The target is a glycosyltransferase subfamily 4-like N-terminal domain-containing protein from Phocaeicola.

Target sequence: MNNKNLKIAFFLPTLNIGGIERVFITYANYLTEKEYDIDFVLCKKEGKLLSLLNSSIKLYDLGNMQLRYSFFKLRQYMKKIQPNVIISGGDFPNLILIISSLGLKNRPKIIISQHNYYNVETKRLGWWAHSTCFLMRTFYPKANKIIAVSDGIYEFLTNKIYISTDKIMKLPNPIDVKDIKEKSLKLLDITLPDKYILFIGRLSYVKNLFPLLIIPSIR

Starting minibinder sequence: MSLLDELREAVEELKEVAKGDEDFELFADAVEQFKDAFEEDYDEEELSRFLKILRKFVRDLKEFR

Co-folded model of the target and the binder:
Amino acid sequence: MNNKNLKIAFFLPTLNIGGIERVFITYANYLTEKEYDIDFVLCKKEGKLLSLLNSSIKLYDLGNMQLRYSFFKLRQYMKKIQPNVIISGGDFPNLILIISSLGLKNRPKIIISQHNYYNVETKRLGWWAHSTCFLMRTFYPKANKIIAVSDGIYEFLTNKIYISTDKIMKLPNPIDVKDIKEKSLKLLDITLPDKYILFIGRLSYVKNLFPLLIIPSIR
Amino acid sequence: MSLLDELREAVEELKEVAKGDEDFELFADAVEQFKDAFEEDYDEEELSRFLKILRKFVRDLKEFR
């Protein structure tokens, strides 16, 4: 059963070509098809993948090229629109989302998706890689749920960022139809607080998309 | 001292501690933009929660640096 009272927002910087963007467009279009109320929030309304969004998705253009203004504008979006759930993907979009939400009285459920990991012990990444992980250690615990798109990401989140395992959902490798259904229900369960939603069959078509989009970036 | 005065003070401290790191300076700039938002339309509980988090972050960043 779907619930049109539940507003789900997706947040990314742009819809330039990329794996995260394709996954998020696929989720947004599918949920819109299931009659969920979907917003898509962009730091800047640009990118070749914009044409792939279902036309009924409400697109919010934060309208600013500078990341510092994105924090402010995203916070204004959350205060004005008050989505029930907001979902982001990638290191800096995740941090932007969490930090923008700090202190809100009516804070949305924050779901972040981690797609990269860092070897924090390697000098090749420089000390800025250490500062990124410091920010993750500080702020990622303030998310309600964290999606790990691979085993490597899961190990990074647990072993380097010290995220509690009860906050992490591994969503990379459905093995069979039952596993696909189970993971699909888990994704919707974390967005719907007190209602069971039976997802039958539809996310099985994401199987071909998940293997293509769940490739960890290793630096 | 008002909560807004405390926010201004914490932002200046954050900017000082963040010097020399692009990621921390970006964060400090972002927090400064929140000062404008709070000055326009703030809720005391929201600002108090934000300040508690910000002050802890500044202390933790000082230890990290």

All structures and effects on binding described here are computed predictions, not measurements.

## Mutant 1

With Phe24Asn and Asp60Trp in the binder, predicted affinity is lower than for the starting design. Phe24, in helix 2, rests against target Ser131, Phe134 and Leu135, while Asp60, in helix 3, only grazes Phe134. The mutant cannot be placed reliably on the target. A polar asparagine probably suits this largely hydrophobic patch poorly, although the tryptophan may also contribute.

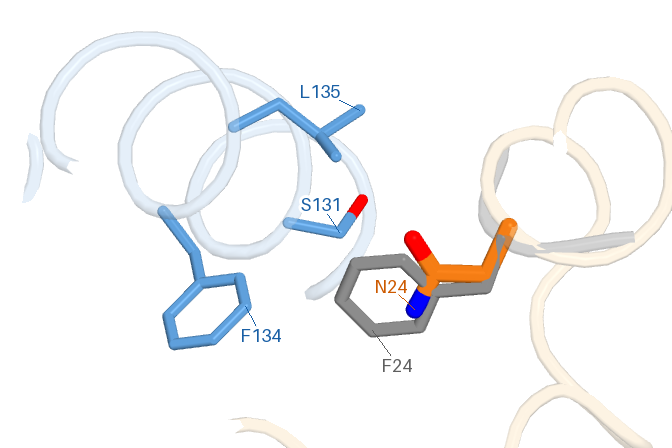
Phe24Asn overlaid on the earlier pose, with the old side chain gray, the new one orange and target Ser131, Phe134 and Leu135 blue. The close-ups each come from a single predicted structure, whose polar contacts are dashed; only those that persist from model to model count as bonds in the text.

## Mutant 2

Pairing Phe34Leu with Asp60Trp is expected to give a weaker binder than the starting design. Phe34, in helix 2, contacts target Phe71, Phe72, Arg75 and Ile99; the mutant's binding mode is uncertain. Asp60Trp is shared with mutant 1 and could be a common cause, but it is not tested alone.

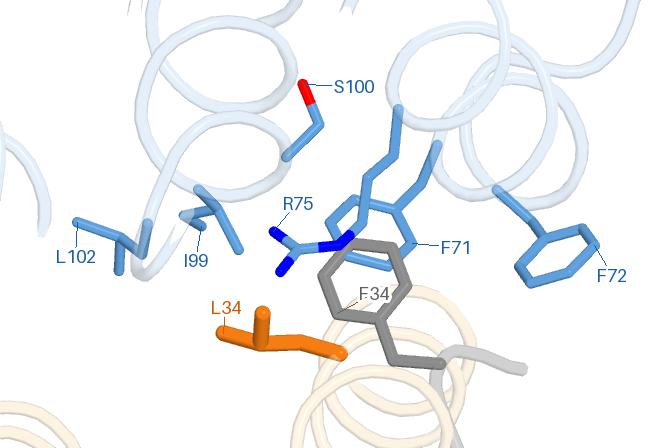
Phe34Leu with target Phe71, Phe72, Arg75 and Ile99.

## Mutant 3

Gln33Phe alone lowers predicted affinity. The helix 2 glutamine lies against target Tyr69, and no dependable complex is modelled with phenylalanine. The site may prefer a slim, polar side chain despite its aromatic neighbor.

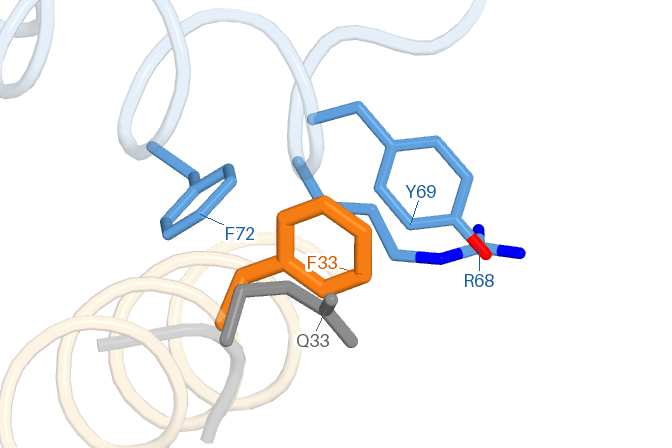
Gln33Phe overlaid on the earlier pose, with target Arg68, Tyr69 and Phe72.

## Mutant 4

The loop substitutions Gly20Pro and Asp41Glu yield a weaker predicted binder. Gly20 only brushes target Trp127, and Asp41 has no consistent partner, so the contacts do not explain why the mutant lacks a clear pose. Proline might restrict a backbone shape that glycine allows.

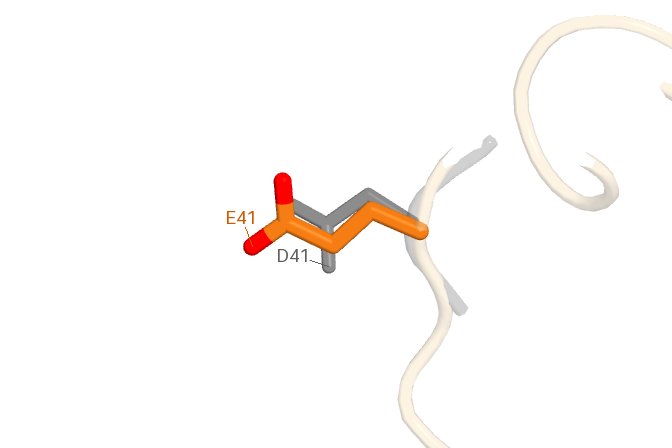
Asp41Glu overlaid on the earlier pose, with no target residue near enough to draw.

## Mutant 5

With Asp23Pro and Phe34Val, both in helix 2, predicted affinity is much higher, and this mutant becomes the working design. Asp23 contacts target Phe92 and Leu135 and hydrogen-bonds to Ser131 and Thr132; proline instead sits against Trp128 and Ser131. Val34 keeps only target Arg75 among the phenylalanine's partners.

Elsewhere, binder Gln33 gains hydrogen bonds to the backbone of target Ser70 and Phe71, binder Phe27 reaches target Leu135, and binder Asp43 loses its packing against target Lys105. Removing a charge beside hydrophobic residues may help, as may letting helix 2 settle around a smaller side chain, but the two effects cannot be separated.

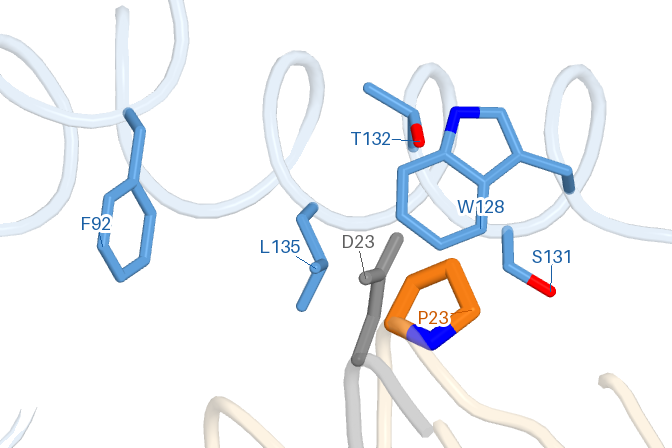
Asp23Pro with target Phe92, Trp128, Ser131, Thr132 and Leu135.

## Mutant 6

Adding Asp41Leu and Arg49Leu to the new working design lowers predicted affinity. Asp41 now forms a salt bridge with target Lys79, which leucine scarcely reaches. Arg49, in helix 3, lies along target Gly103 and Lys105 and hydrogen-bonds to the Leu104 backbone, whereas Leu49 retains only Gly103. Either lost polar interaction could account for the decline.

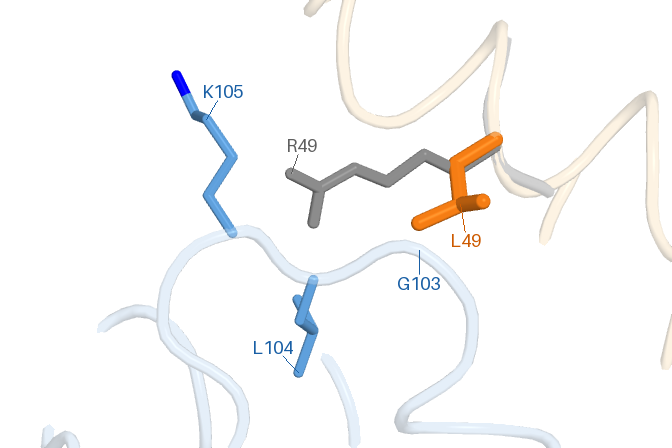
Arg49Leu with target Gly103, Leu104 and Lys105.

## Mutant 7

The Asp21Leu, Gln33Tyr mutant is expected to be a much weaker binder. In the working design, loop residue Asp21 hydrogen-bonds to target Ser131. Gln33 bonds to the backbone of target Arg68, Ser70 and Phe71 while nestling among Tyr69, Phe71 and Phe72. The mutant's placement is unresolved, plausibly because leucine's side chain cannot hydrogen-bond and tyrosine cannot reproduce the amide's geometry.

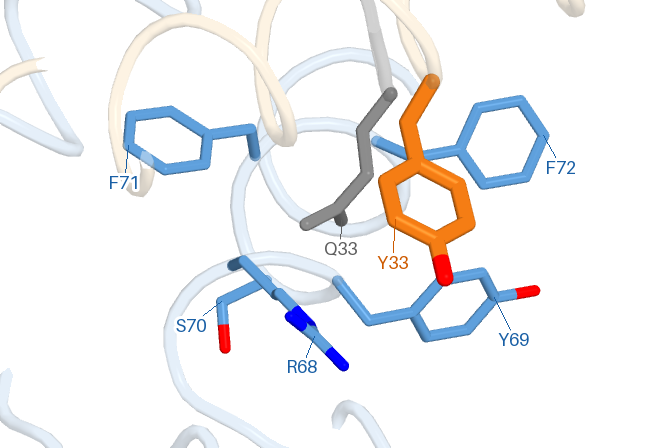
Gln33Tyr with target Arg68 through Phe72.

## Mutant 8

Predicted affinity is far lower with Asp43Leu and Arg49Val. The salt bridge from loop residue Asp43 to target Lys105 gives way to a glancing contact, and Val49 touches target Gly103 without bonding to the Leu104 backbone. Binder Glu45 picks up a salt bridge to Lys105, but those from binder Asp29 to target Arg68 and from binder Asp41 and Glu46 to target Lys79 disappear. Hydrophobic side chains seem a poor match for this basic region.

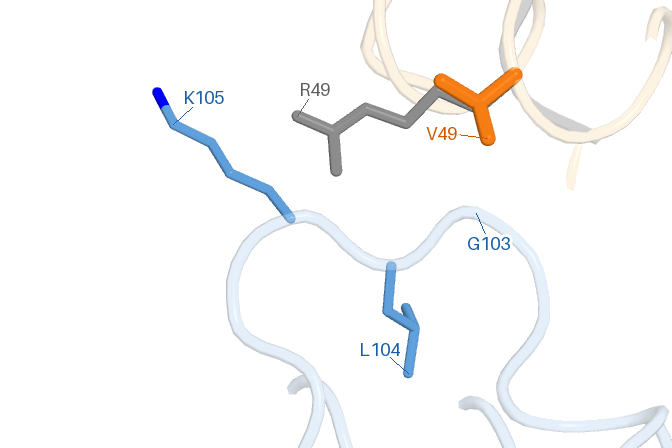
Arg49Val with target Gly103, Leu104 and Lys105.

## Mutant 9

Glu45Asn and Arg49Trp, both in helix 3, sharply lower predicted affinity. Asn45 gives up the glutamate's contact with target Lys105, and Trp49 merely skims target Gly103. Both salt bridges to target Lys79 are lost, as is the bond from binder Gln33 to target Ser70. Leucine, valine and tryptophan all miss the arginine's backbone hydrogen bond, suggesting that it matters, although each comes with a second substitution.

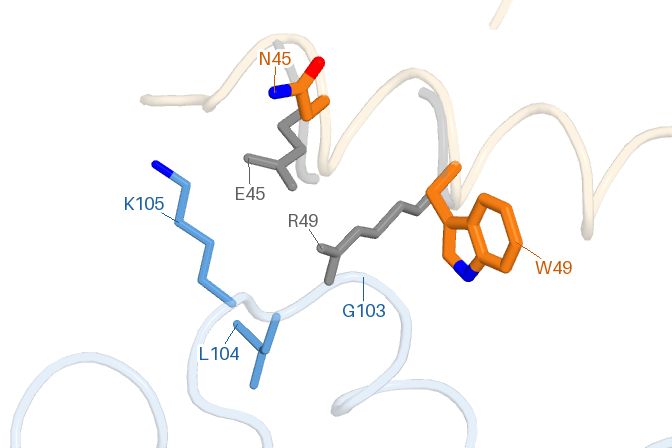
Arg49Trp and Glu45Asn with target Gly103, Leu104 and Lys105.

## Mutant 10

Combining Gln33Tyr and Glu40Trp in helix 2 gives a much weaker predicted binder. Trp40 contacts target Phe72, as the glutamate does. Tyr33 leans on target Arg68 and Tyr69 but makes none of the glutamine's backbone hydrogen bonds. Their loss is the likelier cause, in keeping with the other aromatic substitutions at this position.

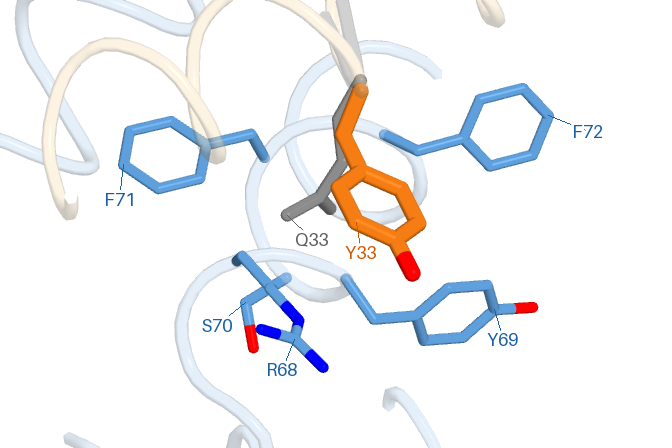
Gln33Tyr with target Arg68, Tyr69, Ser70, Phe71 and Phe72.

## Mutant 11

For Ile53Phe, in helix 3, predicted affinity is much lower. The ring keeps the isoleucine's contact with target Leu102 and adds Thr138, Phe139 and Lys142, while binder Arg49 loses touch with target Lys105. These contacts do not readily explain so large a drop; the ring may be too bulky to fit comfortably.

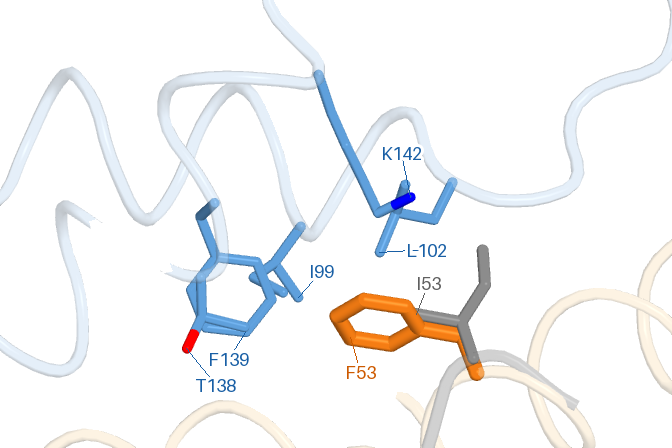
Ile53Phe with target Leu102, Thr138, Phe139 and Lys142.

## Mutant 12

Glu46Trp is expected to weaken binding greatly. From helix 3, Glu46 forms salt bridges with target Arg75 and Lys79, lies against the Gly103 to Lys105 loop and hydrogen-bonds to the Lys105 backbone. With tryptophan, no trustworthy pose emerges, probably because a large neutral ring cannot replace the carboxylate.

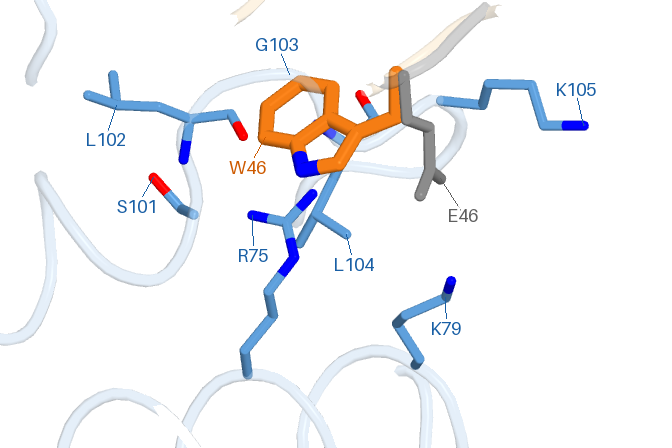
Glu46Trp overlaid on the earlier pose, with target Arg75, Lys79 and Ser101 through Lys105.

## Mutant 13

Glu46Tyr gives far lower predicted affinity, and the binder's position is again undefined. Tyrosine can hydrogen-bond but offers no negative charge to target Arg75 and Lys79. Together, the two substitutions suggest that this site needs the glutamate's charge, its smaller size or both.

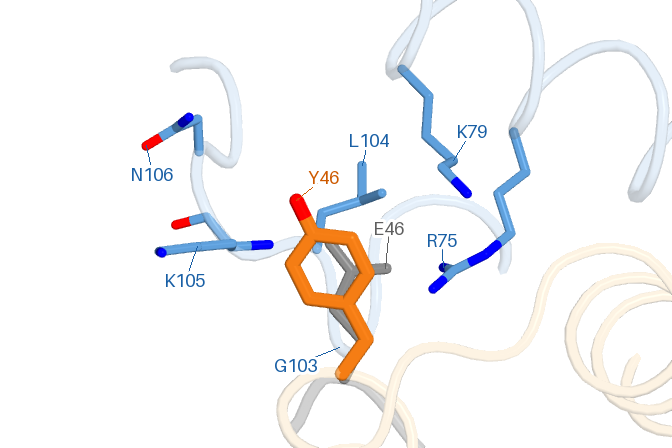
Glu46Tyr with target Arg75, Lys79 and Gly103 through Asn106.

## Mutant 14

The helix 2 substitution Phe38Trp is predicted to make a much weaker binder. Either ring rests on target Arg75, and binder Glu45 gains a salt bridge to target Lys105. However, binder Gln33 loses its bonds to the backbone of target Arg68, Ser70 and Phe71. The larger ring may shift the helix enough to disturb this neighboring site.

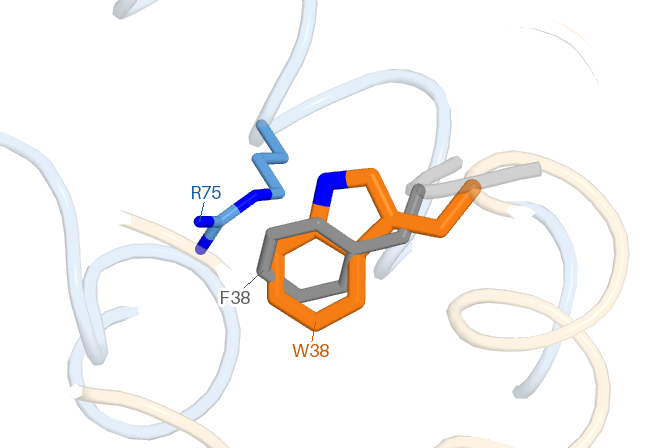
Phe38Trp with target Arg75.

## Mutant 15

With Asp21Thr and Leu61Phe, predicted affinity falls steeply. Thr21 touches target Trp127 in place of the aspartate's hydrogen bond to Ser131, while position 61, in helix 3, meets target Phe134 with either side chain. Binder Asp29 also loses its salt bridge to target Arg68, and binder Gln33 its bond to target Ser70. The polar losses may be responsible, but neither substitution is isolated.

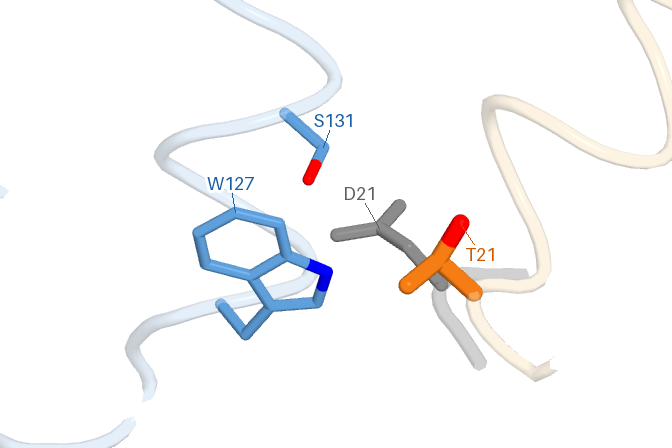
Asp21Thr with target Trp127 and Ser131.

## Mutant 16

Phe27Ile, in helix 2, gives higher predicted affinity and is carried into the working design. Isoleucine keeps the contacts with target Ile99 and Leu135 and adds Phe92 and Leu95, while binder Val34 now reaches Ile99. The branched side chain appears to fit this hydrophobic surface better, outweighing the loss of binder Asp29's salt bridge to target Arg68 and binder Arg49's contact with target Lys105.

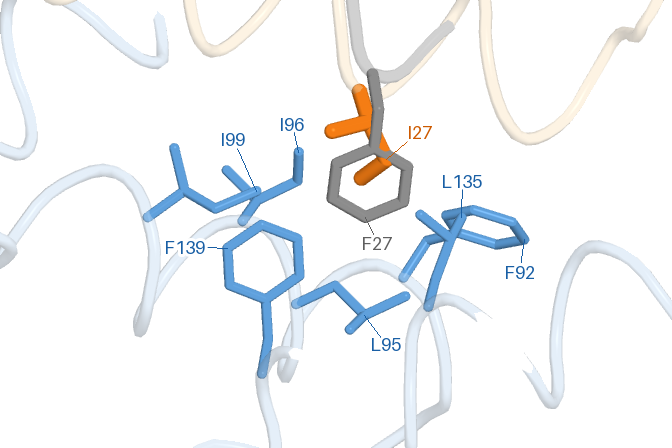
Phe27Ile with target Phe92, Leu95, Ile99 and Leu135.

## Mutant 17

Adding Leu26Phe and Ala30Gly in helix 2 is expected to give a stronger binder, and both are kept. Leu26 contacts only target Phe92, whereas phenylalanine also reaches Leu67, Arg68, Phe71 and Ile96. Position 30 exchanges marginal contacts with target Ile96 and Ile99 for one with Phe71. Binder Asp29 regains its salt bridge, although binder Gln33 and Val34 stop packing against target Arg68 and Ile99, respectively. Glycine may make room for the ring, but their separate contributions are unknown.

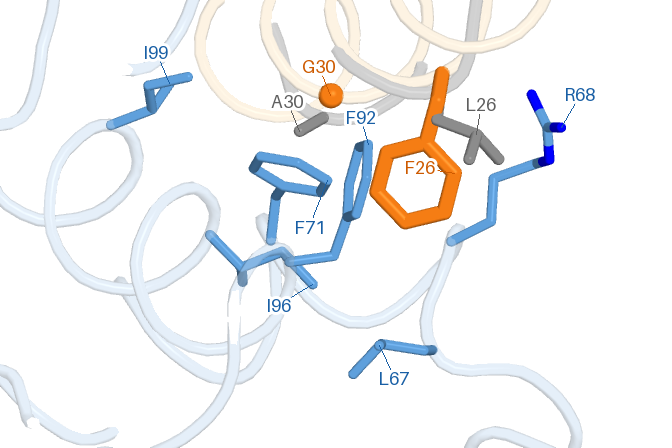
Leu26Phe and Ala30Gly with target Leu67, Arg68, Phe71, Phe92, Ile96 and Ile99.

## Final design and target preferences

Mutant 17 is the best design overall, with much higher predicted affinity than the start. It carries Asp23Pro, Leu26Phe, Phe27Ile, Ala30Gly and Phe34Val.

Final sequence: MSLLDELREAVEELKEVAKGDEPFEFIADGVEQVKDAFEEDYDEEELSRFLKILRKFVRDLKEFR

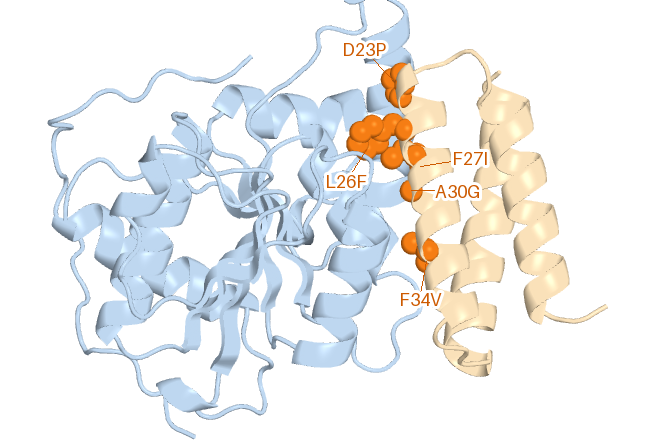
The final complex, with the target pale blue, the binder pale orange and side chains that differ from the start as orange spheres.

The predictions favor a closely fitted hydrophobic center. Binder Phe26 and Ile27 cover the target surface around Phe71, Phe92, Ile99 and Leu135. Ile27 is favored on its own, Phe26 together with Gly30, and Pro23 together with Val34. Binder Phe24, Phe57, Leu61 and Phe64 gather around target Phe134, while binder Phe50 and Ile53 meet target Leu102.

Around this center, the predictions favor polar side chains: Gln33 and Arg49 to hydrogen-bond to the target backbone, Asp21 for target Ser131, and Glu46 for target Arg75 and Lys79. Acidic residues at binder positions 29, 41 and 43 pair with target Arg68, Lys79 and Lys105. Replacing polar partners with hydrophobic ones is disfavored in the combinations tried, as are aromatic rings at positions 33 and 46 and extra bulk at 38 and 53, even where it adds contacts.